# Replacements in a nanobody against primosomal replication protein N

The target is primosomal replication protein N from Betaproteobacteria: MNHFTLTAILVSKDAIRFTPAGIPVMHCQLEHSGQANEVGVARKIQMSVEAIAIGPIQKDLEQMDLGAQAVFEGFLAPKTLRNQRLVFHITHIQLKN

The starting nanobody, numbered sequentially along its chain: EVQLVESGGGLVQAGGSLRLFCAASGFTTSGFYMAWLRQAPGKRREWVALIYPPGITYYADSVKDRFTISRDNAKNTVSLQMNSLKPEDTAIYFCARLLGDDDELWGQGTQVTVSS

Backbone model:
């Protein structure tokens, strides 16, 4: 199973692009600041996550203001078949107050 | 070799149903966005249905509630059930694989013709 949930702030959004087939694509950067338990020890985690919205979910991302916090659901995949750098593929966005 | 092969196209009367199949080889469809696209004569190619790796599906407004995309992981196939077909659905239908915006793979297509 490849399913991840990440609470993050939307830091930047690229302009909408379309694949040759006309499928909408929007790249963005997410920033996570939180804490994780590692072998009984709390560890602060601060990271920038490259993310992408492909298909209709792109409209939800387009409507978010920069600086907004949300819970992002999705999966991880390589950037390309030849570039194994991971990208977070957004499938659901739940805004936080 | 990575390959997508569509089948199931044909001639059908308006109001009828048809099921398309996409057989994938050389990769596992569950790891990719899979799509059905169509291209009518003189028109731009358009996507009609998407299925995401976790199984979430989306449809173009023109086919919503009439078409259903599904994935059979055991057979490594993707299918498109098309109900309540209209003459406007006449097109070549393509199965496509997407990883991101740079990695589209298309099959050769299957013709669907809907007569009035």
């Amino acid at each position: 199973m490849n399913h991840f949930t990440l609470t993050a702030i939307l830091v930047s959004k690229d302009a909408i692009r379309f694949t040759p087939a006309g499928i909408p694509v929007m790249h963005c950067q997410l920033e996570h600041s939180g804490q994780a338990n590692e072998v009984g020890v709390a560890r602060k985690i601060q990271m920038s996550v490259e993310a992408i919205a492909i298909g209709p979910i792109q409209k939800d991302l387009e409507q978010m203001d920069l600086g907004a916090q949300a819970v992002f659901e999705g999966f991880l995949a390589p950037k390309t078949l030849r570039n194994q750098r991971l990208v977070f593929h957004i499938t659901h966005i739940q805004l936080k107050n | 070799e990575v390959q997508l092969v569509e089948s199931g196209g044909g001639l059908v009367q308006a109001g009828g149903s048809l099921r398309l199949f996409c057989a994938a080889s050389g990769f596992t469809t569950s790891g990719f966005y899979m799509a059905w696209l169509r291209q009518a004569p003189g028109k731009r190619r358009e996507w009609v249905a998407l299925i995401y790796p976790p199984g979430i599906t989306y449809y173009a407004d023109s086919v919503k509630d009439r078409f259903t995309i599904s994935r059979d992981n055991a057979k490594n196939t993707v299918s498109l059930q098309m109900n309540s077909l209209k003459p406007e659905d006449t097109a070549i239908y393509f199965c496509a694989r997407l990883l991101g915006d740079d990695d589209e793979l298309w099959g050769q297509g299957t013709q669907v013709t809907v007569s009035s």

Nothing here is measured: all structures and effects on binding are computed predictions.

## I to T at position 56

Is this binder improved by replacing I56 in CDR2 with T? It appears not; predicted binding barely changes. I56 rests against the target's T91, while the smaller threonine makes no lasting contact, and the binder's D103 settles against target L81. The isoleucine contact seems dispensable, but the starting sequence remains the working design.

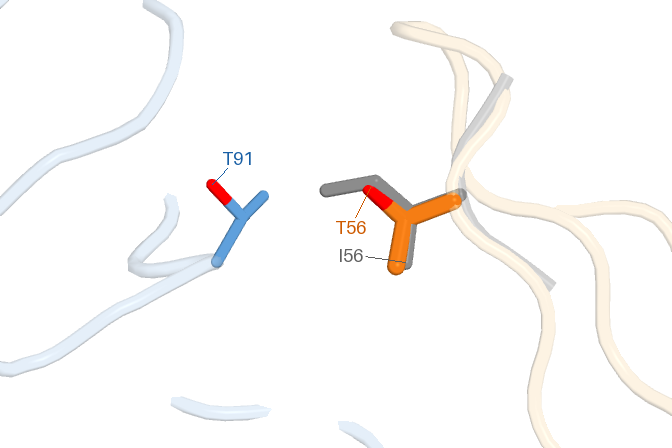
I to T at position 56 near target T91, with the old side chain gray, the new one orange and target residues blue. The close-ups each come from a single predicted structure, whose polar contacts are dashed; the text counts only contacts that most of the models share.

## F to N at position 32 and L to R at position 98

Does binding survive these replacements in CDR1 and CDR3 intact? No, it is predicted to weaken. The binder's F32 lies against target L81, and its L98 against target I23. The variant cannot be placed reliably on the target. Both replacements put polar groups beside nonpolar partners, a plausible cost, though this trial cannot apportion it.

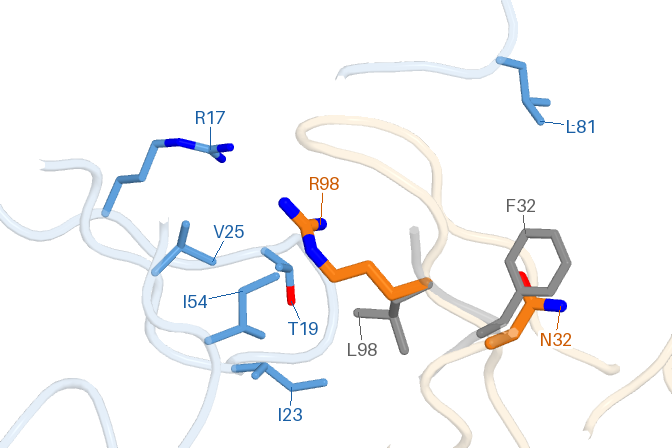
L to R at position 98 and F to N at position 32, with target T19, I23, I54 and L81.

## Y to H at position 52 and Y to F at position 58

Is this double CDR2 variant likely to gain or lose affinity? It is likely to lose affinity. The binder's Y52 hydrogen-bonds to the backbone of target I54 and touches T91, while its Y58 leans on target P56. The variant's binding position is uncertain, and either replacement could be responsible.

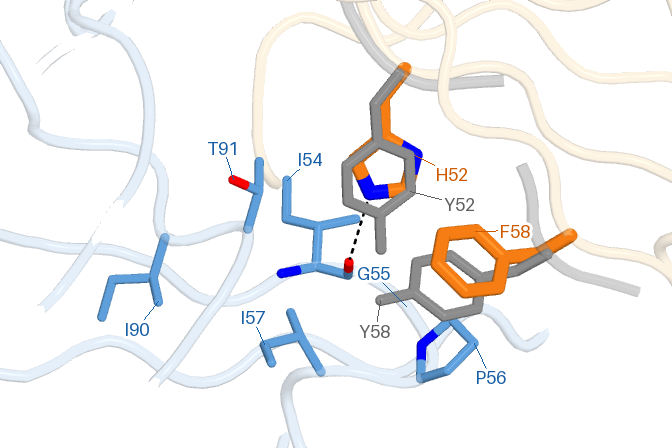
Y to H at position 52 and Y to F at position 58, with target I54, P56, I57 and T91.

## L to S at position 50, G to Y at position 100 and D to L at position 103

Which word fits this variant's predicted binding, stronger or weaker? Weaker, by a wide margin. In CDR2, L50 meets target I23. In CDR3, G100 grazes target I54, and D103 skims target K79, T80 and L81. No dependable complex emerges. Lost nonpolar contact at binder position 50 or crowding at 100 might contribute, but neither is tested alone.

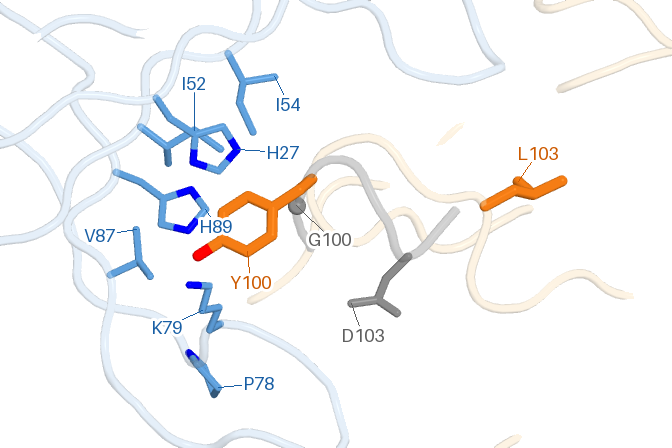
G to Y at position 100 and D to L at position 103, with target I54, P78, K79 and H89.

## L to R at position 98

Is the binder improved by this CDR3 replacement alone? It appears not; predicted binding worsens sharply. Leucine offers target I23 a compact nonpolar partner, whereas the arginine variant has no trustworthy placement. A long, charged side chain probably suits this spot poorly, and could by itself account for the earlier loss in combination with F to N at position 32.

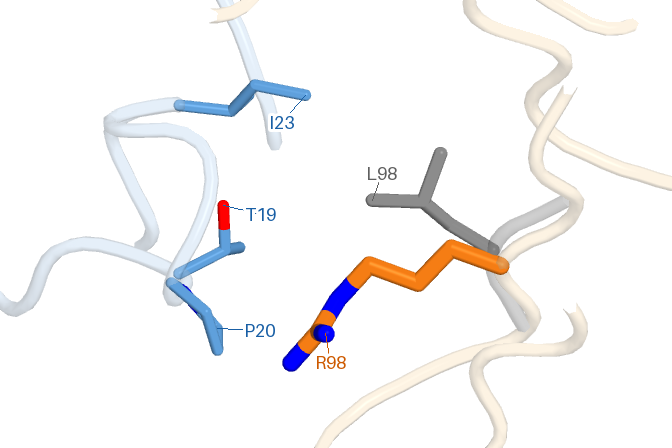
L to R at position 98, with target T19, P20 and I23.

## D to I at position 101

Does binding survive this CDR3 replacement intact? Yes, and it is predicted to improve. D101 forms a salt bridge with target R17, hydrogen-bonds to H27 and touches V25. Isoleucine gives up the polar bonds but lies along target R17, F18, T19 and V25. The binder's W47 also gains a backbone-to-backbone hydrogen bond with target A21.

Covering these strands with a nonpolar side chain seems worth more than the salt bridge, perhaps because aspartate is costly to strip of water. I101 enters the working design.

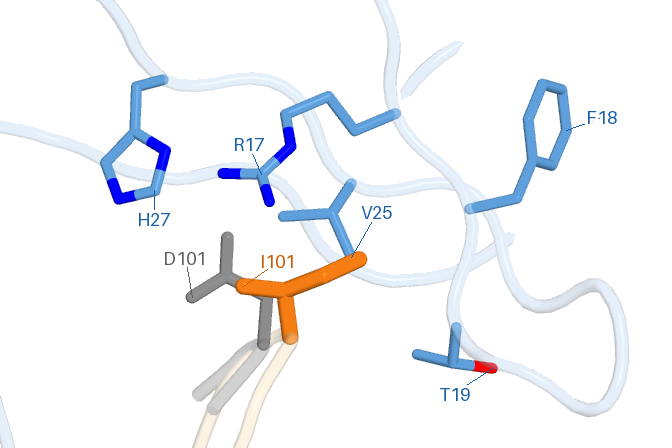
D to I at position 101, with target R17, F18, T19, V25 and H27.

## Y to H at position 52

Is affinity likely to rise or fall with this CDR2 replacement alone? It is likely to fall steeply. The binder's Y52 now touches target I57 and T91 while hydrogen-bonding to the I54 backbone. With histidine, the modelled arrangement becomes unreliable. The shorter ring probably cannot reproduce tyrosine's reach and packing.

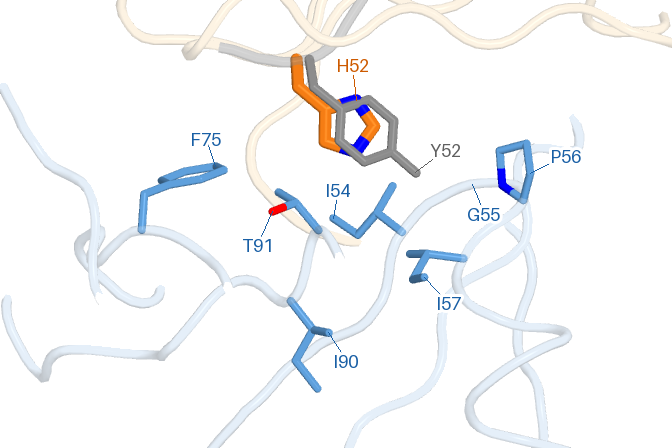
Y to H at position 52, with target I54, I57 and T91.

## F to M at position 32, P to L at position 53 and Y to M at position 58

Is binding expected to be stronger or weaker with these replacements? Much weaker. The binder's F32, P53 and Y58 rest on target L81, F75 and P56, respectively, and the variant finds no convincing fit. The new side chains are nonpolar but flexible, so ring shape or proline's restraint on CDR2 may matter. Their separate effects are unknown.

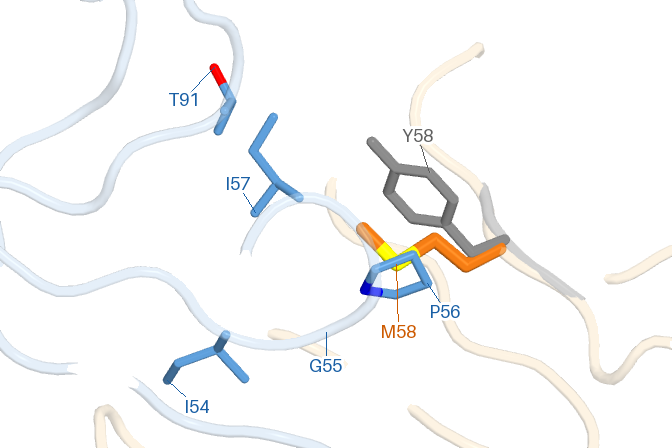
Y to M at position 58, with the variant laid onto the earlier design's pose near target P56, I57 and T91.

## L to W at position 98

Is the binder improved by tryptophan at this CDR3 position? It appears not; predicted binding drops greatly. L98 only brushes target I23 in the working design, yet the tryptophan variant has no reliable bound position. Since arginine also fares badly, limited room may matter here as well as charge.

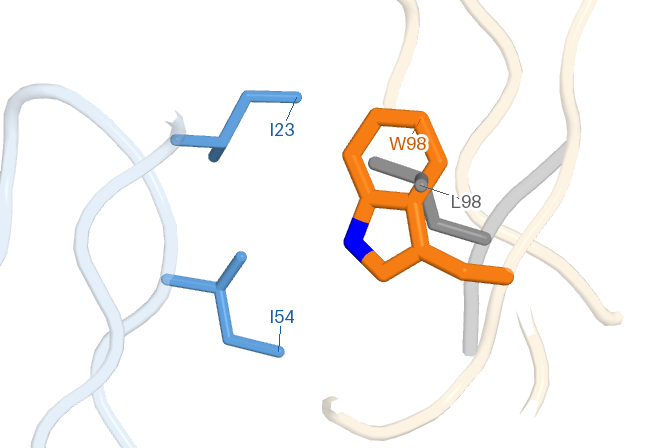
L to W at position 98, with target I23 and I54.

## E to F at position 104

Does binding come through this CDR3 replacement intact? Yes, and the prediction improves. E104 hydrogen-bonds to target T19 and touches P20. Phenylalanine loses that bond but spreads over T19, P20 and A21, where a target strand runs into a loop. A broad ring plausibly suits this largely nonpolar surface. The binder's L99 also shifts from target T80 to H89, and its D103 meets target L81. The working design takes F104.

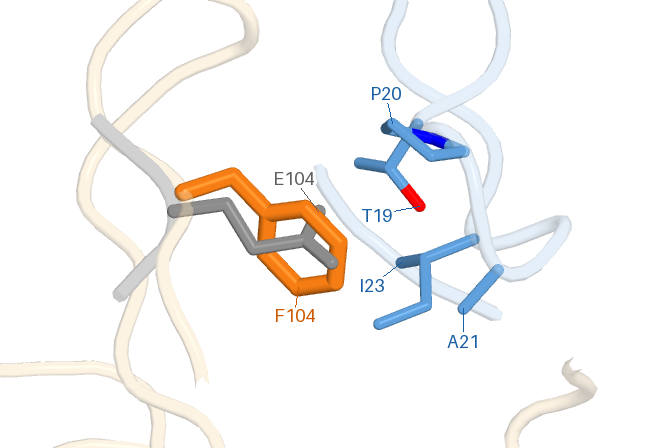
E to F at position 104, with target T19, P20, A21 and I23.

## F to L at position 104

Is the leucine variant likely to gain or lose affinity? It is likely to lose affinity. Of the phenylalanine's target partners, leucine keeps P20 but lets go of T19 and A21. The binder's L98 picks up target T19 and I23, while its L99 slips from H89 back to T80. Nonpolar character alone seems insufficient without the ring's breadth, so F104 stays.

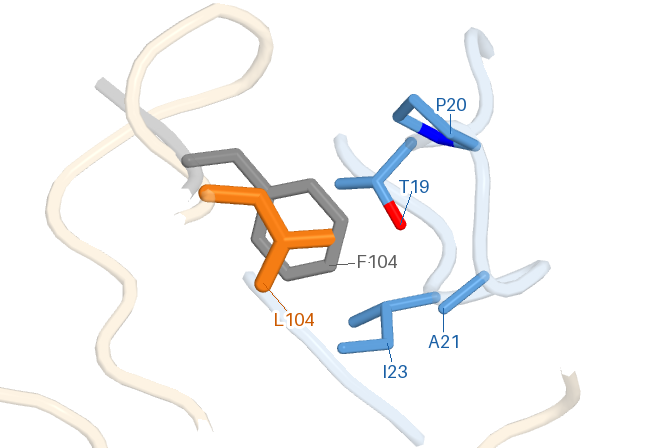
F to L at position 104, with target T19, P20, A21 and I23.

## Y to F at position 33 and Y to M at position 58

Does this pair make predicted binding stronger or weaker? Far weaker. In CDR1, Y33 nestles against target I54, F75 and H89 and hydrogen-bonds to H89; in CDR2, Y58 covers target P56. The variant cannot be positioned with confidence. Losing the hydroxyl at 33 or the ring at 58 could each explain the result.

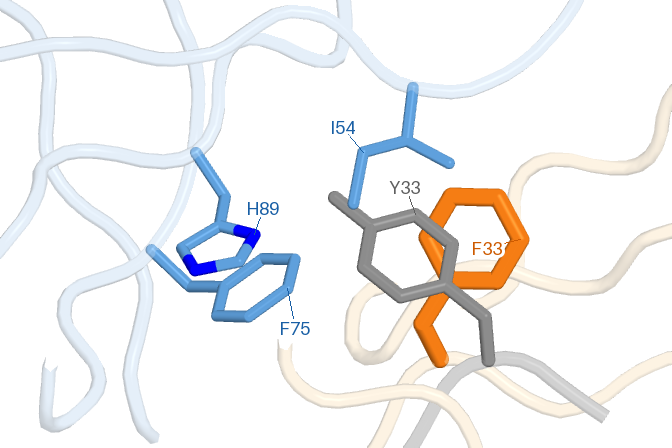
Y to F at position 33, with target I54, F75 and H89.

## Y to F at position 58

Is the binder improved by this CDR2 replacement alone? It appears not; predicted binding is about the same. Phenylalanine sits against target P56, in a helix, as tyrosine does. The hydroxyl therefore seems unnecessary, consistent with Y to H at position 52 driving the earlier paired loss. The working design keeps Y58.

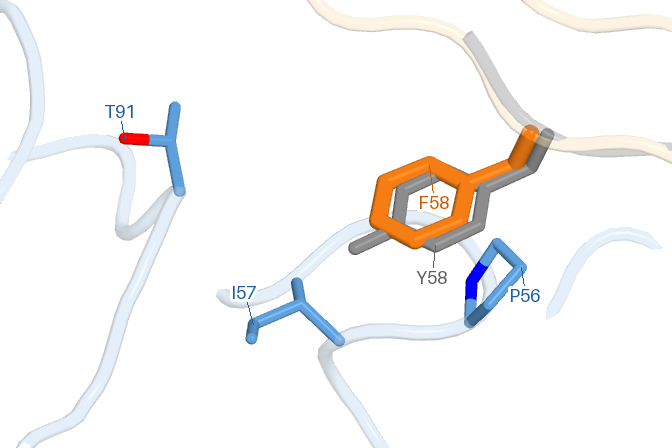
Y to F at position 58, with target P56, I57 and T91.

## I to K at position 56, I to M at position 101 and D to Q at position 102

Does binding survive these replacements intact? Yes, and it is expected to strengthen. In CDR2, K56 only grazes target T91 and H92, where isoleucine rested on T91. In CDR3, M101 keeps target F18, T19 and V25 but loosens from R17. Q102 reaches target T80, whereas aspartate scarcely met R17.

Methionine preserves nonpolar cover and glutamine adds reach, but no single replacement can take the credit. All three join the working design.

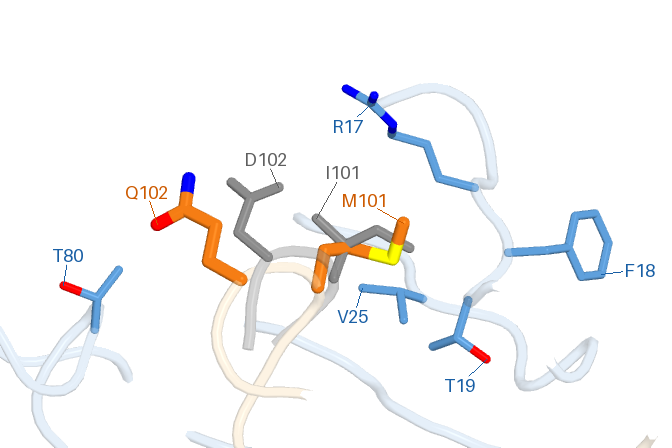
I to M at position 101 and D to Q at position 102, with target R17, F18, T19, V25 and T80.

## G to N at position 31 and G to S at position 100

Is this variant likely to gain or lose affinity? It is likely to gain affinity. Position 31 in CDR1 has no stable target contact before or after. In CDR3, S100 brushes target I54, as glycine did, and also K79. The binder's F104 adds target I23, while its F32 and P54 leave target L81 and F75.

These contacts do not clearly explain the gain, although replacing glycines may steady the loops. Both replacements are carried forward.

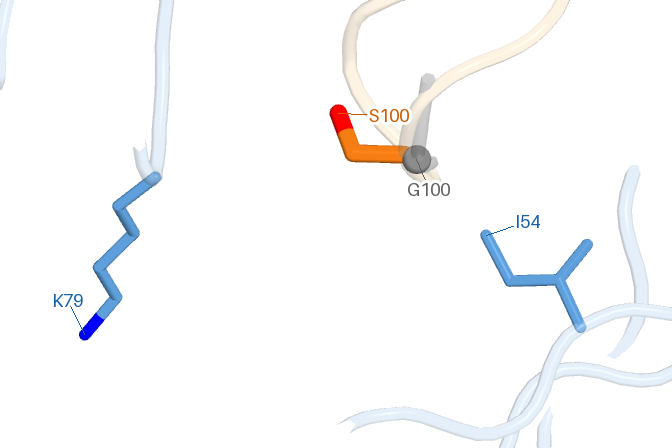
G to S at position 100, with target I54 and K79.

## Y to F at position 58 and F to E at position 104

Stronger or weaker: which describes this variant's predicted binding? Weaker. The binder's F58 still meets target P56. Its E104 hydrogen-bonds to target T19 and the A21 backbone, but surrenders phenylalanine's packing across T19, P20, A21 and I23. Other contacts rearrange too. The earlier single replacements point to position 104 as the probable cause, with hydrogen bonds a poor substitute for the ring.

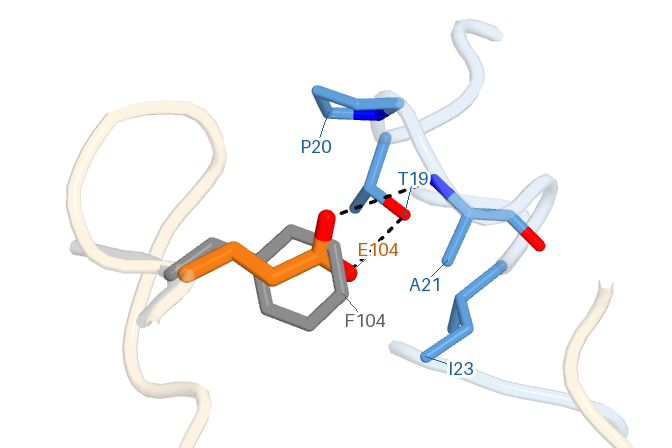
F to E at position 104, with target T19, P20, A21 and I23.

## P to L at position 54, K to G at position 56 and L to M at position 98

Is the binder improved by this combination? It appears not; predicted binding worsens greatly. The binder's L54 meets target H3 and F75 instead of proline's partner T91, and its G56 loses lysine's light contacts. M98 retains leucine's target partners, I23 and I54. Removing a proline and adding a glycine may loosen CDR2, though the cause is not isolated.

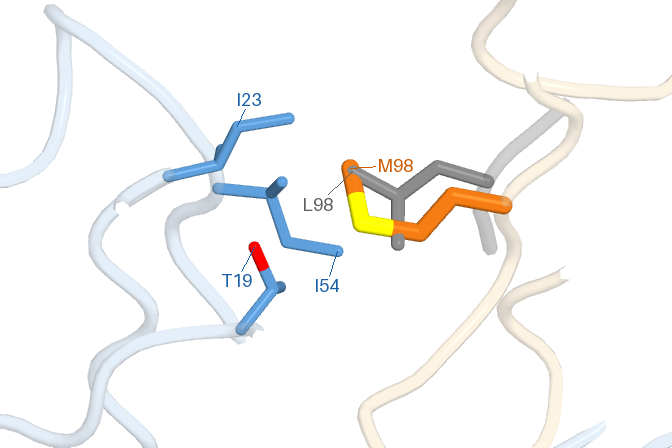
L to M at position 98, with target T19, I23 and I54.

## L to S at position 99

Does binding survive this CDR3 replacement intact? No, it is predicted to weaken severely. L99 fits against A77 and H89 on the target's strands, while serine merely skims I54 and H89. The small polar side chain probably leaves empty the space that leucine fills.

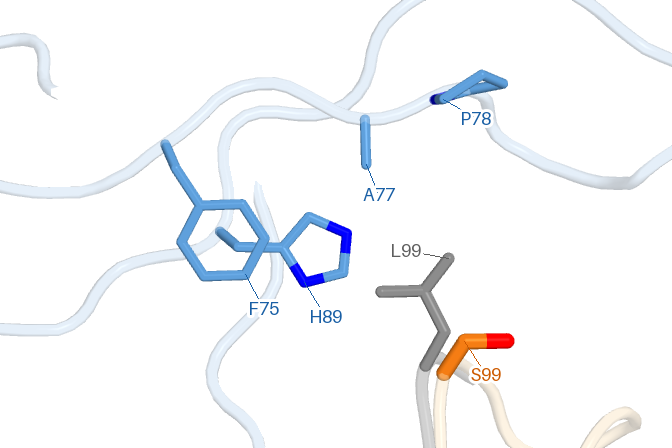
L to S at position 99, with target F75, A77, P78 and H89.

## L to A at position 50 and Y to E at position 58

Is this CDR2 variant likely to gain or lose affinity? It is likely to lose a great deal. The binder's L50 lightly touches target G55 and P56, and its Y58 rests on P56. No credible bound arrangement is found for the variant. Reduced bulk and a new charge may both suit this nonpolar patch poorly, but their effects cannot be separated.

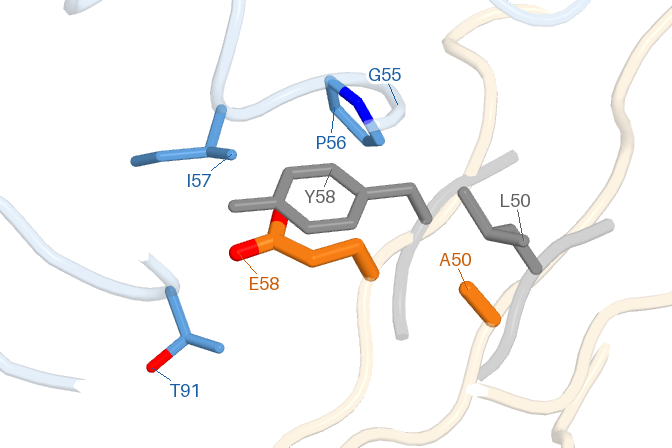
Y to E at position 58 and L to A at position 50, with target G55, P56, I57 and T91.

## What this target wants from a binder

The best design carries N31, K56, S100, M101, Q102 and F104, and is predicted to bind far better than the start, with a confidently modelled interface: EVQLVESGGGLVQAGGSLRLFCAASGFTTSNFYMAWLRQAPGKRREWVALIYPPGKTYYADSVKDRFTISRDNAKNTVSLQMNSLKPEDTAIYFCARLLSMQDFLWGQGTQVTVSS

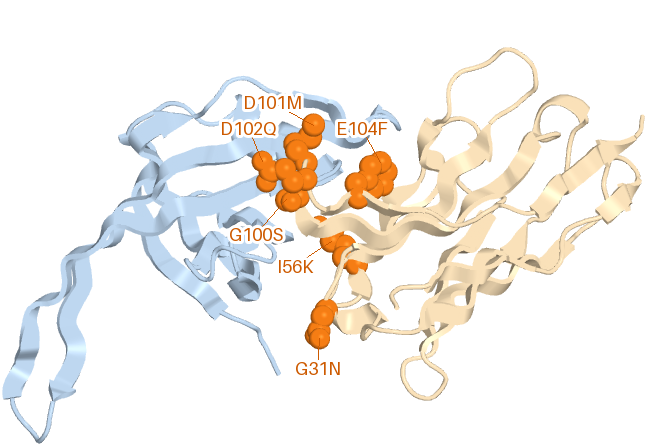
The final complex, with the target pale blue, the binder pale orange and side chains that differ from the start as orange spheres.

The predictions favor nonpolar cover from CDR3 over the target's stretch from R17 to V25. Binder position 101 does well with isoleucine or methionine, and 104 prefers phenylalanine to leucine or glutamate. Leucine suits 98, against target I23 and I54, and 99, against target A77 and H89.

In CDR2, they favor Y52, which hydrogen-bonds to the backbone of target I54 and I57, and either tyrosine or phenylalanine at 58 over target P56. The binder's Y33, L50, P53 and P54 seem worth keeping, though they are changed only in combinations. Framework L37 and W47 contact the target around A21 and go untested, while binder position 56 appears tolerant.

The predictions argue against arginine or tryptophan at binder position 98, serine at 99 and histidine at 52. They also disfavor acidic side chains at 101 and 104, even where these form a salt bridge or hydrogen bonds.